Biochemist: What surface of the target does this antibody Fv cover?

Structural biologist: A largely hydrophobic helical face and an N-terminal loop bearing prolines and basic residues, on a DUF4913 domain-containing protein from Nocardia. The structures and binding outcomes are all predictions, with no affinity measurements behind them.

Biochemist: These are the sequences, numbered sequentially along each chain rather than by an antibody scheme.

Target: MTAPAAPKPHFRSVGAFVERWLLPTLAGKRAAAGGGSGRVWCPEWWRHPQVAVRLTALWLTWEAARASGTADAMSTWWLHHADPHLRVLCDADNGPMYRCTTRHHDLPPYPSEPVPPGWFDDE

Starting Fv: VH: EVQLQQSGAEIVRSGASVKLSCAASGFNFLFTSMHWVKQRPEQGLEWIGWIMVFISWIAYAPKFQGKATMTADTSSNTAYLQLSRLTSEDTAVYFCNGELLDEVIEIERYWGQGTTLTVSS VL: DVLMTQTPLSLPVSLGDQASISCRSSQSLLDDDGDSYLEWYLQKPGQSPKLLIYKASTRYSGVPDRFSGSGSGTDFTLKISRVEAEDLGVYYCFQDSEDPDTFGGGTKLEIK

Folding the sequences together gives this model.
């Protein structure tokens, strides 16, 4: 009869999740200035739109996994959500933060010409 | 431009049901926690509940359990509030309020303009 | 449910006065992150509520610095240092520390 109430999130924001849990939990080799092997992480990560969006999804799926009560939920979260996102985000060669070995560097958006009117219309 | 556009005023008979809408534009609806708030002239503001769209979490205030049903349609970026078994107590203005979850530095909150519901006998 | 008690219910002022509104919660709004989850809203006639202050003391974007919030735990205050005509309306405190979220009863700020 009574539907279970959803809990309040453990972290109230993506910022709290990243700073208080994700970053202290992560460790690994960091790339030196000028590239090389290892991960990069921008100290102002929120200034990269892709990073902010992916970490928001990661935070919310983390909240769902922790609340689920399923024994394998957090392991699944690491394997299916955290690892793939972090592989992209922390990539020192091609990731959205690749220039940010010591401080934030903006990246220009990919170029695009205006799409001609009607280009994608079907008959 | 961020906007929450609510459906127009409703006059509905006692005992019926009504479904109010709140359409979002200009922001990422998936990363929204949508709240609904009731206001009667002499009772102030009452929180009805929230729906966190991305993970489908829903919570209702106990007073609105069984009265209110919140849903979200991600294909139309629209949140809905359904009220059942209407009585004169349900005559009020209903607001939606969206909290953006993907903002890191400052919170972002947006209100719809409100929908007036009048329940006739 | 967390009861939110606002005082006064009505606050008549002259333009340029300082105004002070109190909100007391029936239990602590302090979270384990050190923040008190108390918000202040202004609602003008015929309009939606507008957020002024969150986490007890942080001004929302675009809110003039004549608005300030203070307090922690159970006792909170909103101050307006110099009331302007656009500040008139009903002020509500709100807690989102515990479900269900609850509003205070409101304080009407009006001209003498």
């Amino acid at each position: 009869m009574t539907a279970p109430a959803a809990p309040k999130p453990h972290f109230r924001s993506v910022g709290a999740f990243v700073e208080r849990w994700l970053l202290p939990t992560l460790a690994g080799k960091r790339a030196a200035a000028g590239g090389g092997s290892g991960r990069v992480w921008c100290p102002e990560w929120w200034r990269h739109p892709q990073v902010a969006v992916r970490l928001t999804a990661l935070w919310l799926t983390w909240e769902a996994a922790r609340a689920s009560g399923t024994a394998d939920a957090m392991s699944t979260w690491w394997l299916h959500h955290a690892d793939p996102h972090l592989r992209v985000l922390c990539d020192a060669d091609n990731g959205p933060m690749y220039r940010c070995t010591t401080r934030h560097h903006d990246l220009p958006p990919y170029p695009s010409e205006p799409v001609p009117p009607g280009w994608f219309d079907d008959e | 431009e961020v906007q929450l556009q609510q459906s127009g005023a409703e006059i509905v008979r006692s005992g019926a049901s009504v479904k109010l809408s709140c359409a979002a534009s200009g922001f990422n609806f998936l990363f929204t926690s949508m709240h609904w708030v009731k206001q009667r002239p002499e009772q102030g503001l009452e929180w009805i509940g929230w729906i966190m769209v991305f993970i489908s979490w829903i919570a209702y205030a106990p007073k609105f359990q069984g009265k209110a049903t919140m849903t979200a349609d991600t294909s139309s970026n629209t949140a809905y509030l359904q009220l059942s078994r209407l009585t004169s107590e349900d005559t009020a203005v209903y607001f939606c309020n969206g909290e953006l979850l993907d903002e890191v530095i400052e919170i972002e909150r947006y209100w719809g303009q409100g929908t007036t519901l009048t329940v006739s006998s | 449910d967390v009861l939110m008690t606002q005082t006064p219910l009505s606050l008549p002022v002259s333009l340029g006065d300082q105004a002070s509104i109190s909100c007391r919660s029936s239990q602590s709004l302090l979270d384990d992150d050190g923040d008190s989850y108390l918000e202040w809203y202004l609602q003008k006639p015929g309009q939606s509520p507008k957020l002024l202050i969150y986490k007890a003391s942080t001004r929302y974007s675009g809110v003039p610095d004549r608005f300030s919030g203070s307090g922690s735990g159970t006792d909170f205050t909103l101050k307006i240092s110099r009331v302007e005509a656009e500040d008139l309306g009903v002020y509500y405190c709100f807690q989102d520390s515990e479900d269900p979220d609850t509003f205070g009863g409101g304080t009407k700020l009006e001209i003498k």

What happens with heavy Phe31Tyr/Ile58Asn and light Asp101Ile?

Structural biologist: Predicted binding is reduced. Heavy Tyr31 keeps its packing and hydrogen-bonds to the target's Val53 backbone, but heavy Asn58 loses the backbone bond to Ala6. Salt bridges from light Asp101 to target Lys8 and light Asp96 to Arg12 also go, probably outweighing the gain.

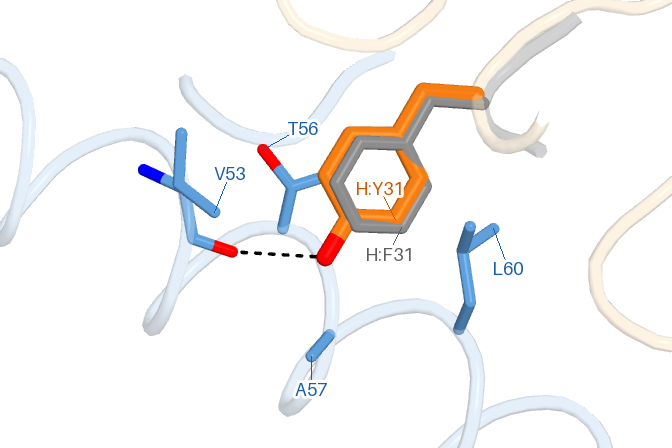
Heavy Phe31Tyr by target Val53, Thr56, Ala57 and Leu60, with the old side chain gray, the new orange and the target blue. Throughout, dashed lines are the polar contacts of just the one model drawn; the text counts only contacts that most of the models share.

Biochemist: And heavy Phe54Thr with light Ser97Ala/Asp99Ala?

Structural biologist: It scores below the current lead, still the starting design. Heavy Thr54 reaches target Leu60 but no longer Ala57, and light Ala99 cannot pair with Lys8. A new backbone bond from light Ala97 to Arg12 apparently doesn't compensate.

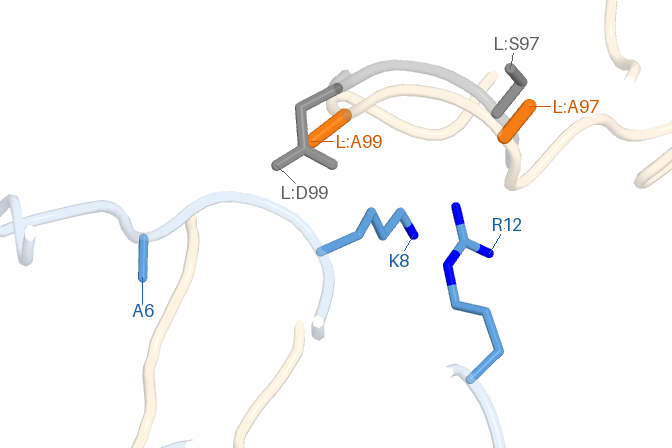
Light Ser97Ala/Asp99Ala near target Ala6, Lys8 and Arg12.

Biochemist: What about heavy Leu101Gln and light Tyr37Lys/Ser97Gly?

Structural biologist: The calculation strongly disfavors it and finds no reliable binding arrangement. Heavy Leu101 lies against target Trp59 and Leu60, and light Tyr37 against Arg12, so I suspect misplaced polarity and charge repulsion.

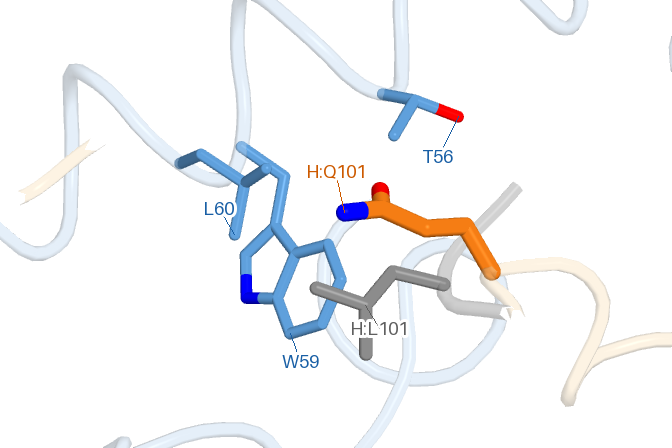
Heavy Leu101Gln, overlaid on the earlier pose, with target Thr56, Trp59 and Leu60.

Biochemist: Heavy Phe54Val/Ile58Trp with light Asp99Gln?

Structural biologist: Predicted affinity is lower. Heavy Val54, like threonine, misses target Ala57, and heavy Trp57 loses Pro9. Heavy Trp58 keeps the backbone bond to Ala6, while light Gln99 trades the Lys8 salt bridge for a hydrogen bond to Ala6.

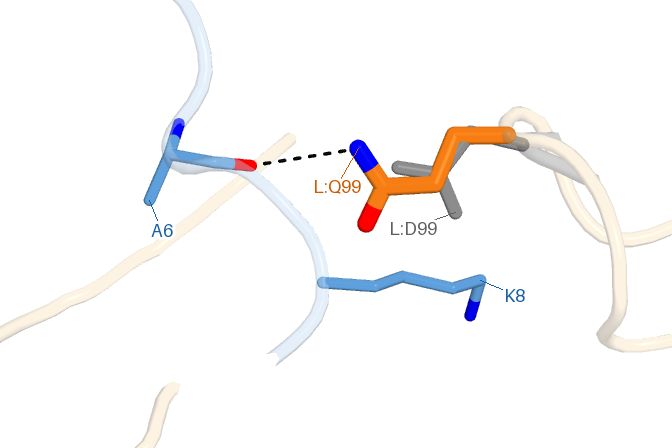
Light Asp99Gln beside target Ala6 and Lys8.

Biochemist: How does heavy Phe31Arg/Phe54Lys with light Asp31Gly fare?

Structural biologist: It scores far below the current lead, and its placement is uncertain. Both phenylalanines cover target Ala57 and Leu60, where burying charges is probably costly. Light Asp31 only grazes Arg12.

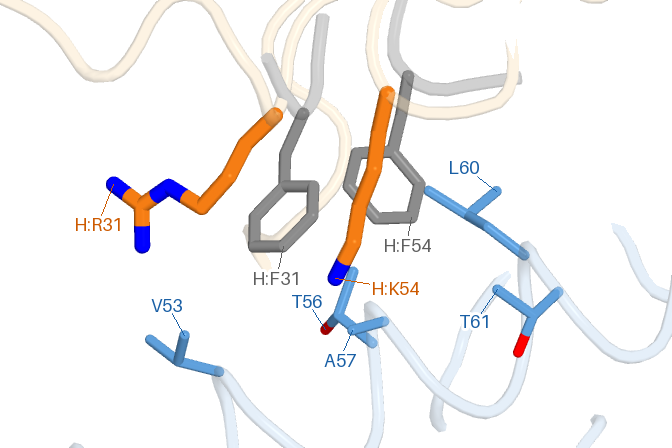
Heavy Phe31Arg/Phe54Lys with target Val53, Thr56, Ala57, Leu60 and Thr61.

Biochemist: Suppose we take heavy Ile105Arg and light Tyr37Lys/Asp96Gly?

Structural biologist: Expect a much weaker binder, with no dependable model of the complex. Target Arg12 would lose its salt bridge to light Asp96 and gain a lysine neighbor, while arginine replaces the isoleucine on target Trp46.

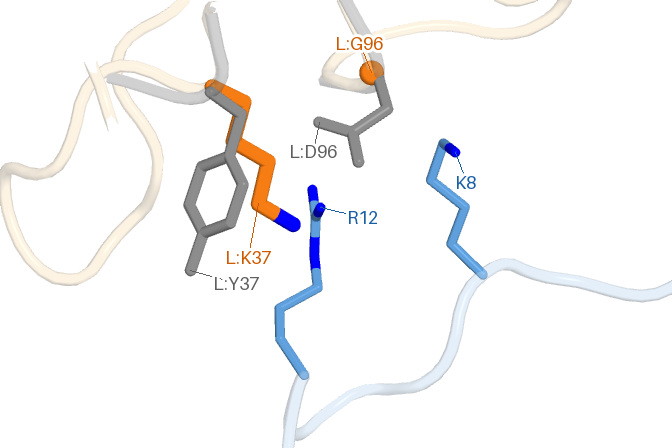
Light Tyr37Lys/Asp96Gly, overlaid on the earlier pose, near target Lys8 and Arg12.

Biochemist: And heavy Phe31Gln/Trp57Phe with light Tyr37Asp?

Structural biologist: Predicted binding is sharply reduced, with no trustworthy docking. Heavy Trp57 spans the target's loop at Ala6, Pro7 and Pro9 and its helix at Glu63, Ala64 and Ala67. Phenylalanine may be too small for that, though the other mutations also replace rings that pack against the target.

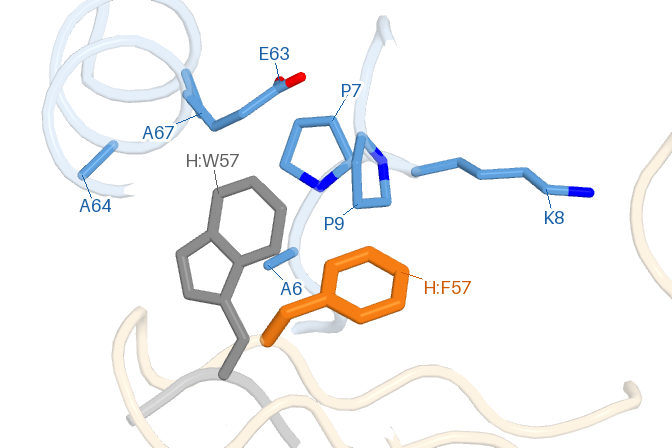
Heavy Trp57Phe amid target Ala6, Pro7, Lys8, Pro9, Glu63, Ala64 and Ala67.

Biochemist: What of heavy Phe54Leu/Asp102Tyr and light Ser97Phe?

Structural biologist: It is disfavored. Heavy Leu54 retains target Ala57 and Leu60, heavy Tyr102 retains Thr56, and light Phe97 gains contact with Arg12. The cost may lie nearby, where heavy Phe31 loses Leu60 and heavy Leu101 loses Trp59.

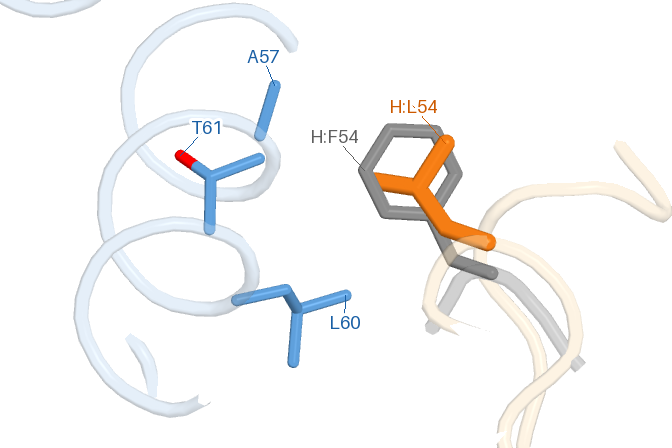
Heavy Phe54Leu beside target Ala57, Leu60 and Thr61.

Biochemist: Heavy Ile105Pro with light Tyr37Trp/Ser97Val?

Structural biologist: Predicted binding is essentially unchanged, so the current lead stays. Light Trp37 rests on target Arg12 as tyrosine does, and light Val97 remains peripheral. Heavy Pro105 only brushes Trp46 and heavy Val104 loses Trp45, suggesting that this edge tolerates looser packing.

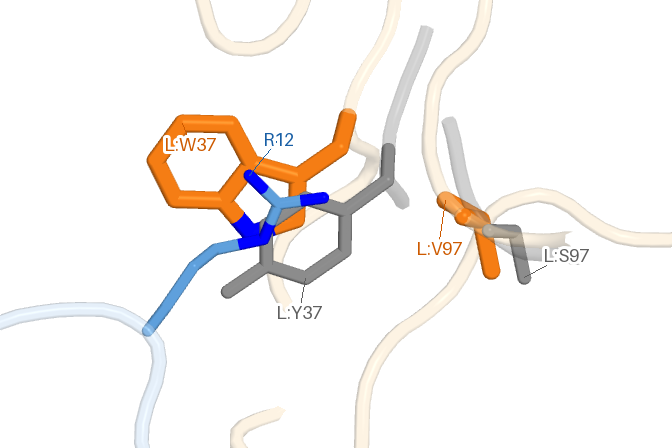
Light Tyr37Trp/Ser97Val near target Arg12.

Biochemist: How about heavy Met52Tyr/Phe54Arg/Ile105Leu?

Structural biologist: Predicted affinity is much lower, and the complex cannot be modelled reliably. Arginine would bring charge to target Ala57 and Leu60, and tyrosine might crowd Pro9, where methionine fits.

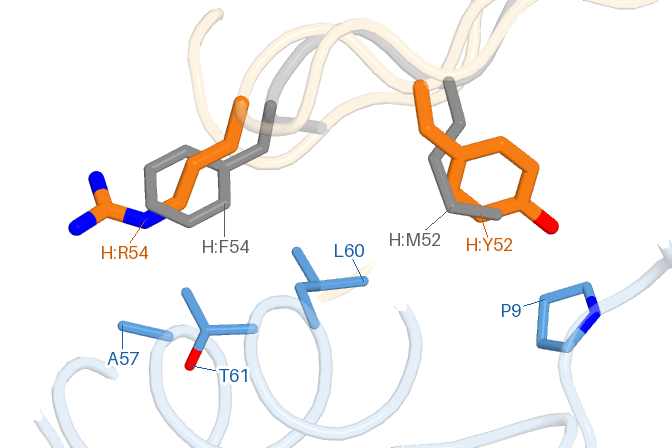
Heavy Met52Tyr/Phe54Arg with target Pro9, Ala57, Leu60 and Thr61.

Biochemist: And heavy Ile58Met/Leu101Ile with light Tyr37Val?

Structural biologist: It scores far below the current lead, although each mutated position keeps its partners. Heavy Phe31 loses target Ala57 and heavy Arg109 approaches the like-charged Arg12, but the contacts don't fully explain so large a drop.

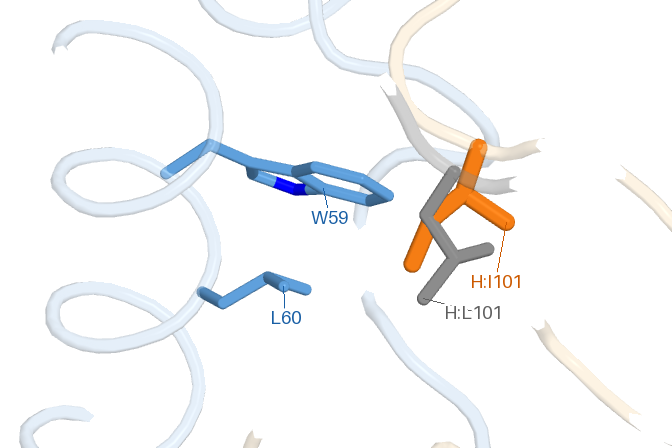
Heavy Leu101Ile against target Trp59 and Leu60.

Biochemist: What does heavy Asn28Ile/Met52Ile/Asp102Tyr do?

Structural biologist: Predicted binding is improved, and all three mutations enter the current lead. Heavy Ile52 keeps target Pro9 and adds Leu60, which heavy Phe31 relinquishes. Heavy Ile28 now grazes Val53, and Tyr102 stays on Thr56. Heavy Trp50 also gains Pro7, and Phe54 gains Thr61. Broader nonpolar packing probably helps, but no single mutation can take the credit.

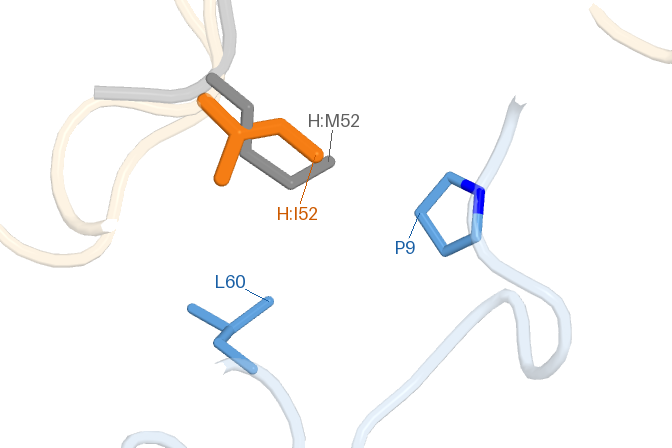
Heavy Met52Ile beside target Pro9 and Leu60.

Biochemist: From there, heavy Phe31Asn/Phe54Gly and light Ser97Lys?

Structural biologist: It is strongly disfavored. Heavy Asn31 hydrogen-bonds to the target's Val53 backbone but packs only against Thr56, and heavy Gly54 leaves the helix uncovered. Light Lys97 shifts a backbone bond from Arg12 to Lys8, whose salt bridge with light Asp101 disappears. Polar bonds seem a poor substitute for the lost packing.

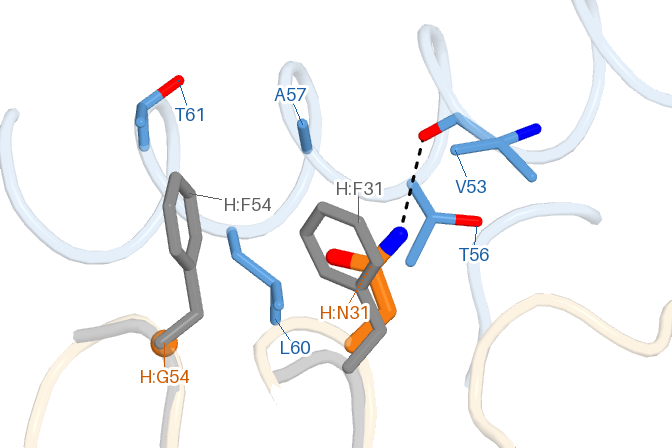
Heavy Phe31Asn/Phe54Gly with target Val53, Thr56, Ala57, Leu60 and Thr61.

Biochemist: Heavy Ile55Thr/Tyr102Asn/Val104Ile?

Structural biologist: That is expected to be a far weaker binder. Heavy Ile104 adds target Val14 and Gly15, and Asn102 still meets Thr56. However, heavy Thr55 loses Ala64, and Ile52 loses Pro9 and Leu60, suggesting that central packing matters more than gains at the edge.

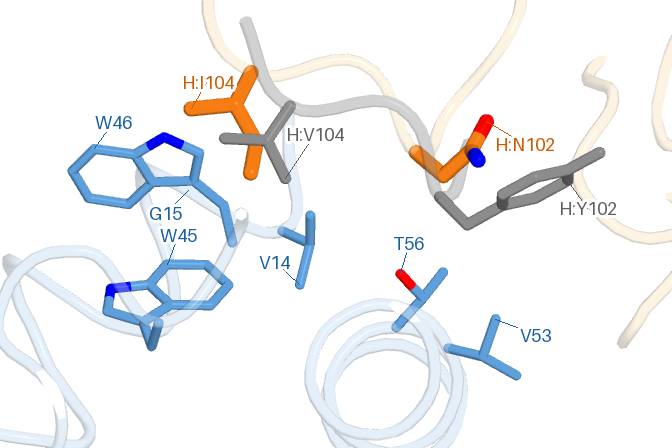
Heavy Tyr102Asn/Val104Ile with target Val14, Gly15, Trp45, Trp46, Val53 and Thr56.

Biochemist: What about heavy Leu101Ser/Tyr102Arg and light Ser97Gly?

Structural biologist: Predicted affinity is lower. Heavy Ser101 keeps target Trp59 but seems too short for Leu60, and heavy Arg102 leaves Thr56 without finding another partner. Light Gly97 loses the backbone bond to Arg12.

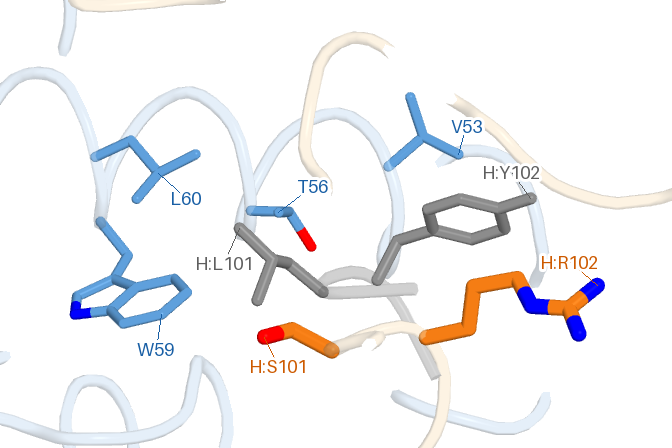
Heavy Leu101Ser/Tyr102Arg near target Val53, Thr56, Trp59 and Leu60.

Biochemist: And heavy Phe31Leu/Phe54Leu with light Asp99Asn?

Structural biologist: It scores above the current lead and replaces it. Heavy Leu31 keeps target Val53, Thr56 and Ala57, while Leu54 keeps Ala57 and Leu60 but drops Thr61. Light Asn99 exchanges the Lys8 salt bridge for a hydrogen bond to Ala6's backbone. Heavy Ile28 settles onto Val53, and light Asp33 reaches Arg20. Heavy Leu54 also appears in a disfavored design, so the combination probably matters.

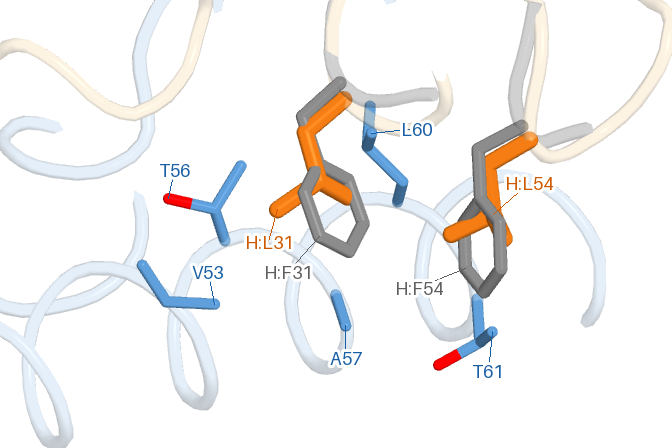
Heavy Phe31Leu/Phe54Leu against target Val53, Thr56, Ala57, Leu60 and Thr61.

Biochemist: Which design is best overall?

Structural biologist: That one, carrying heavy Asn28Ile/Phe31Leu/Met52Ile/Phe54Leu/Asp102Tyr and light Asp99Asn. Its predicted affinity is higher than the starting design's, and its interface is modelled with confidence.

Final Fv: VH: EVQLQQSGAEIVRSGASVKLSCAASGFIFLLTSMHWVKQRPEQGLEWIGWIIVLISWIAYAPKFQGKATMTADTSSNTAYLQLSRLTSEDTAVYFCNGELLYEVIEIERYWGQGTTLTVSS VL: DVLMTQTPLSLPVSLGDQASISCRSSQSLLDDDGDSYLEWYLQKPGQSPKLLIYKASTRYSGVPDRFSGSGSGTDFTLKISRVEAEDLGVYYCFQDSENPDTFGGGTKLEIK

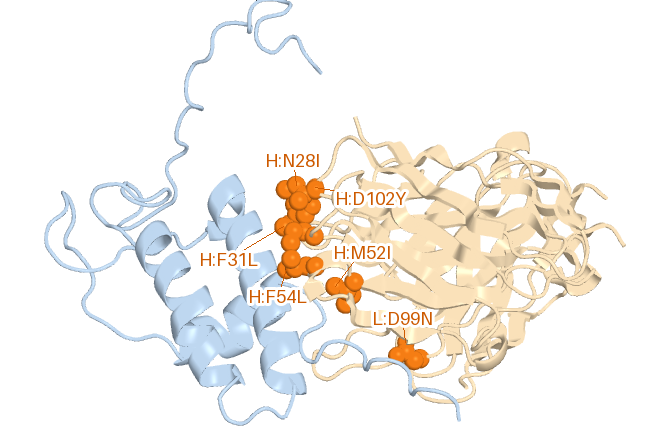
The final complex, with the target pale blue, the binder pale orange and mutated side chains as orange spheres.

Biochemist: So what does this target want from a binder?

Structural biologist: The predictions favor hydrophobic cover over the target's helix from Val53 to Ala64, supplied by heavy Ile28, Leu31, Ile52, Leu54, Ile55, Leu101 and Tyr102. Heavy Trp57 bridges helix and loop, the backbone of heavy Ile58 holds target Ala6, and heavy Val104 and Ile105 meet the tryptophans at the edge.

The target's basic residues suit acidic partners: light Asp101 for Lys8, Asp96 for Arg12 and Asp33 for Arg20. Light position 37 appears to want an aromatic ring against Arg12, while light 99 can be neutral asparagine.

Avoid charged, polar or small residues at heavy 31, 54 and 101, and added positive charge near target Lys8 and Arg12. Because the mutations come in groups, each of these preferences is an inference.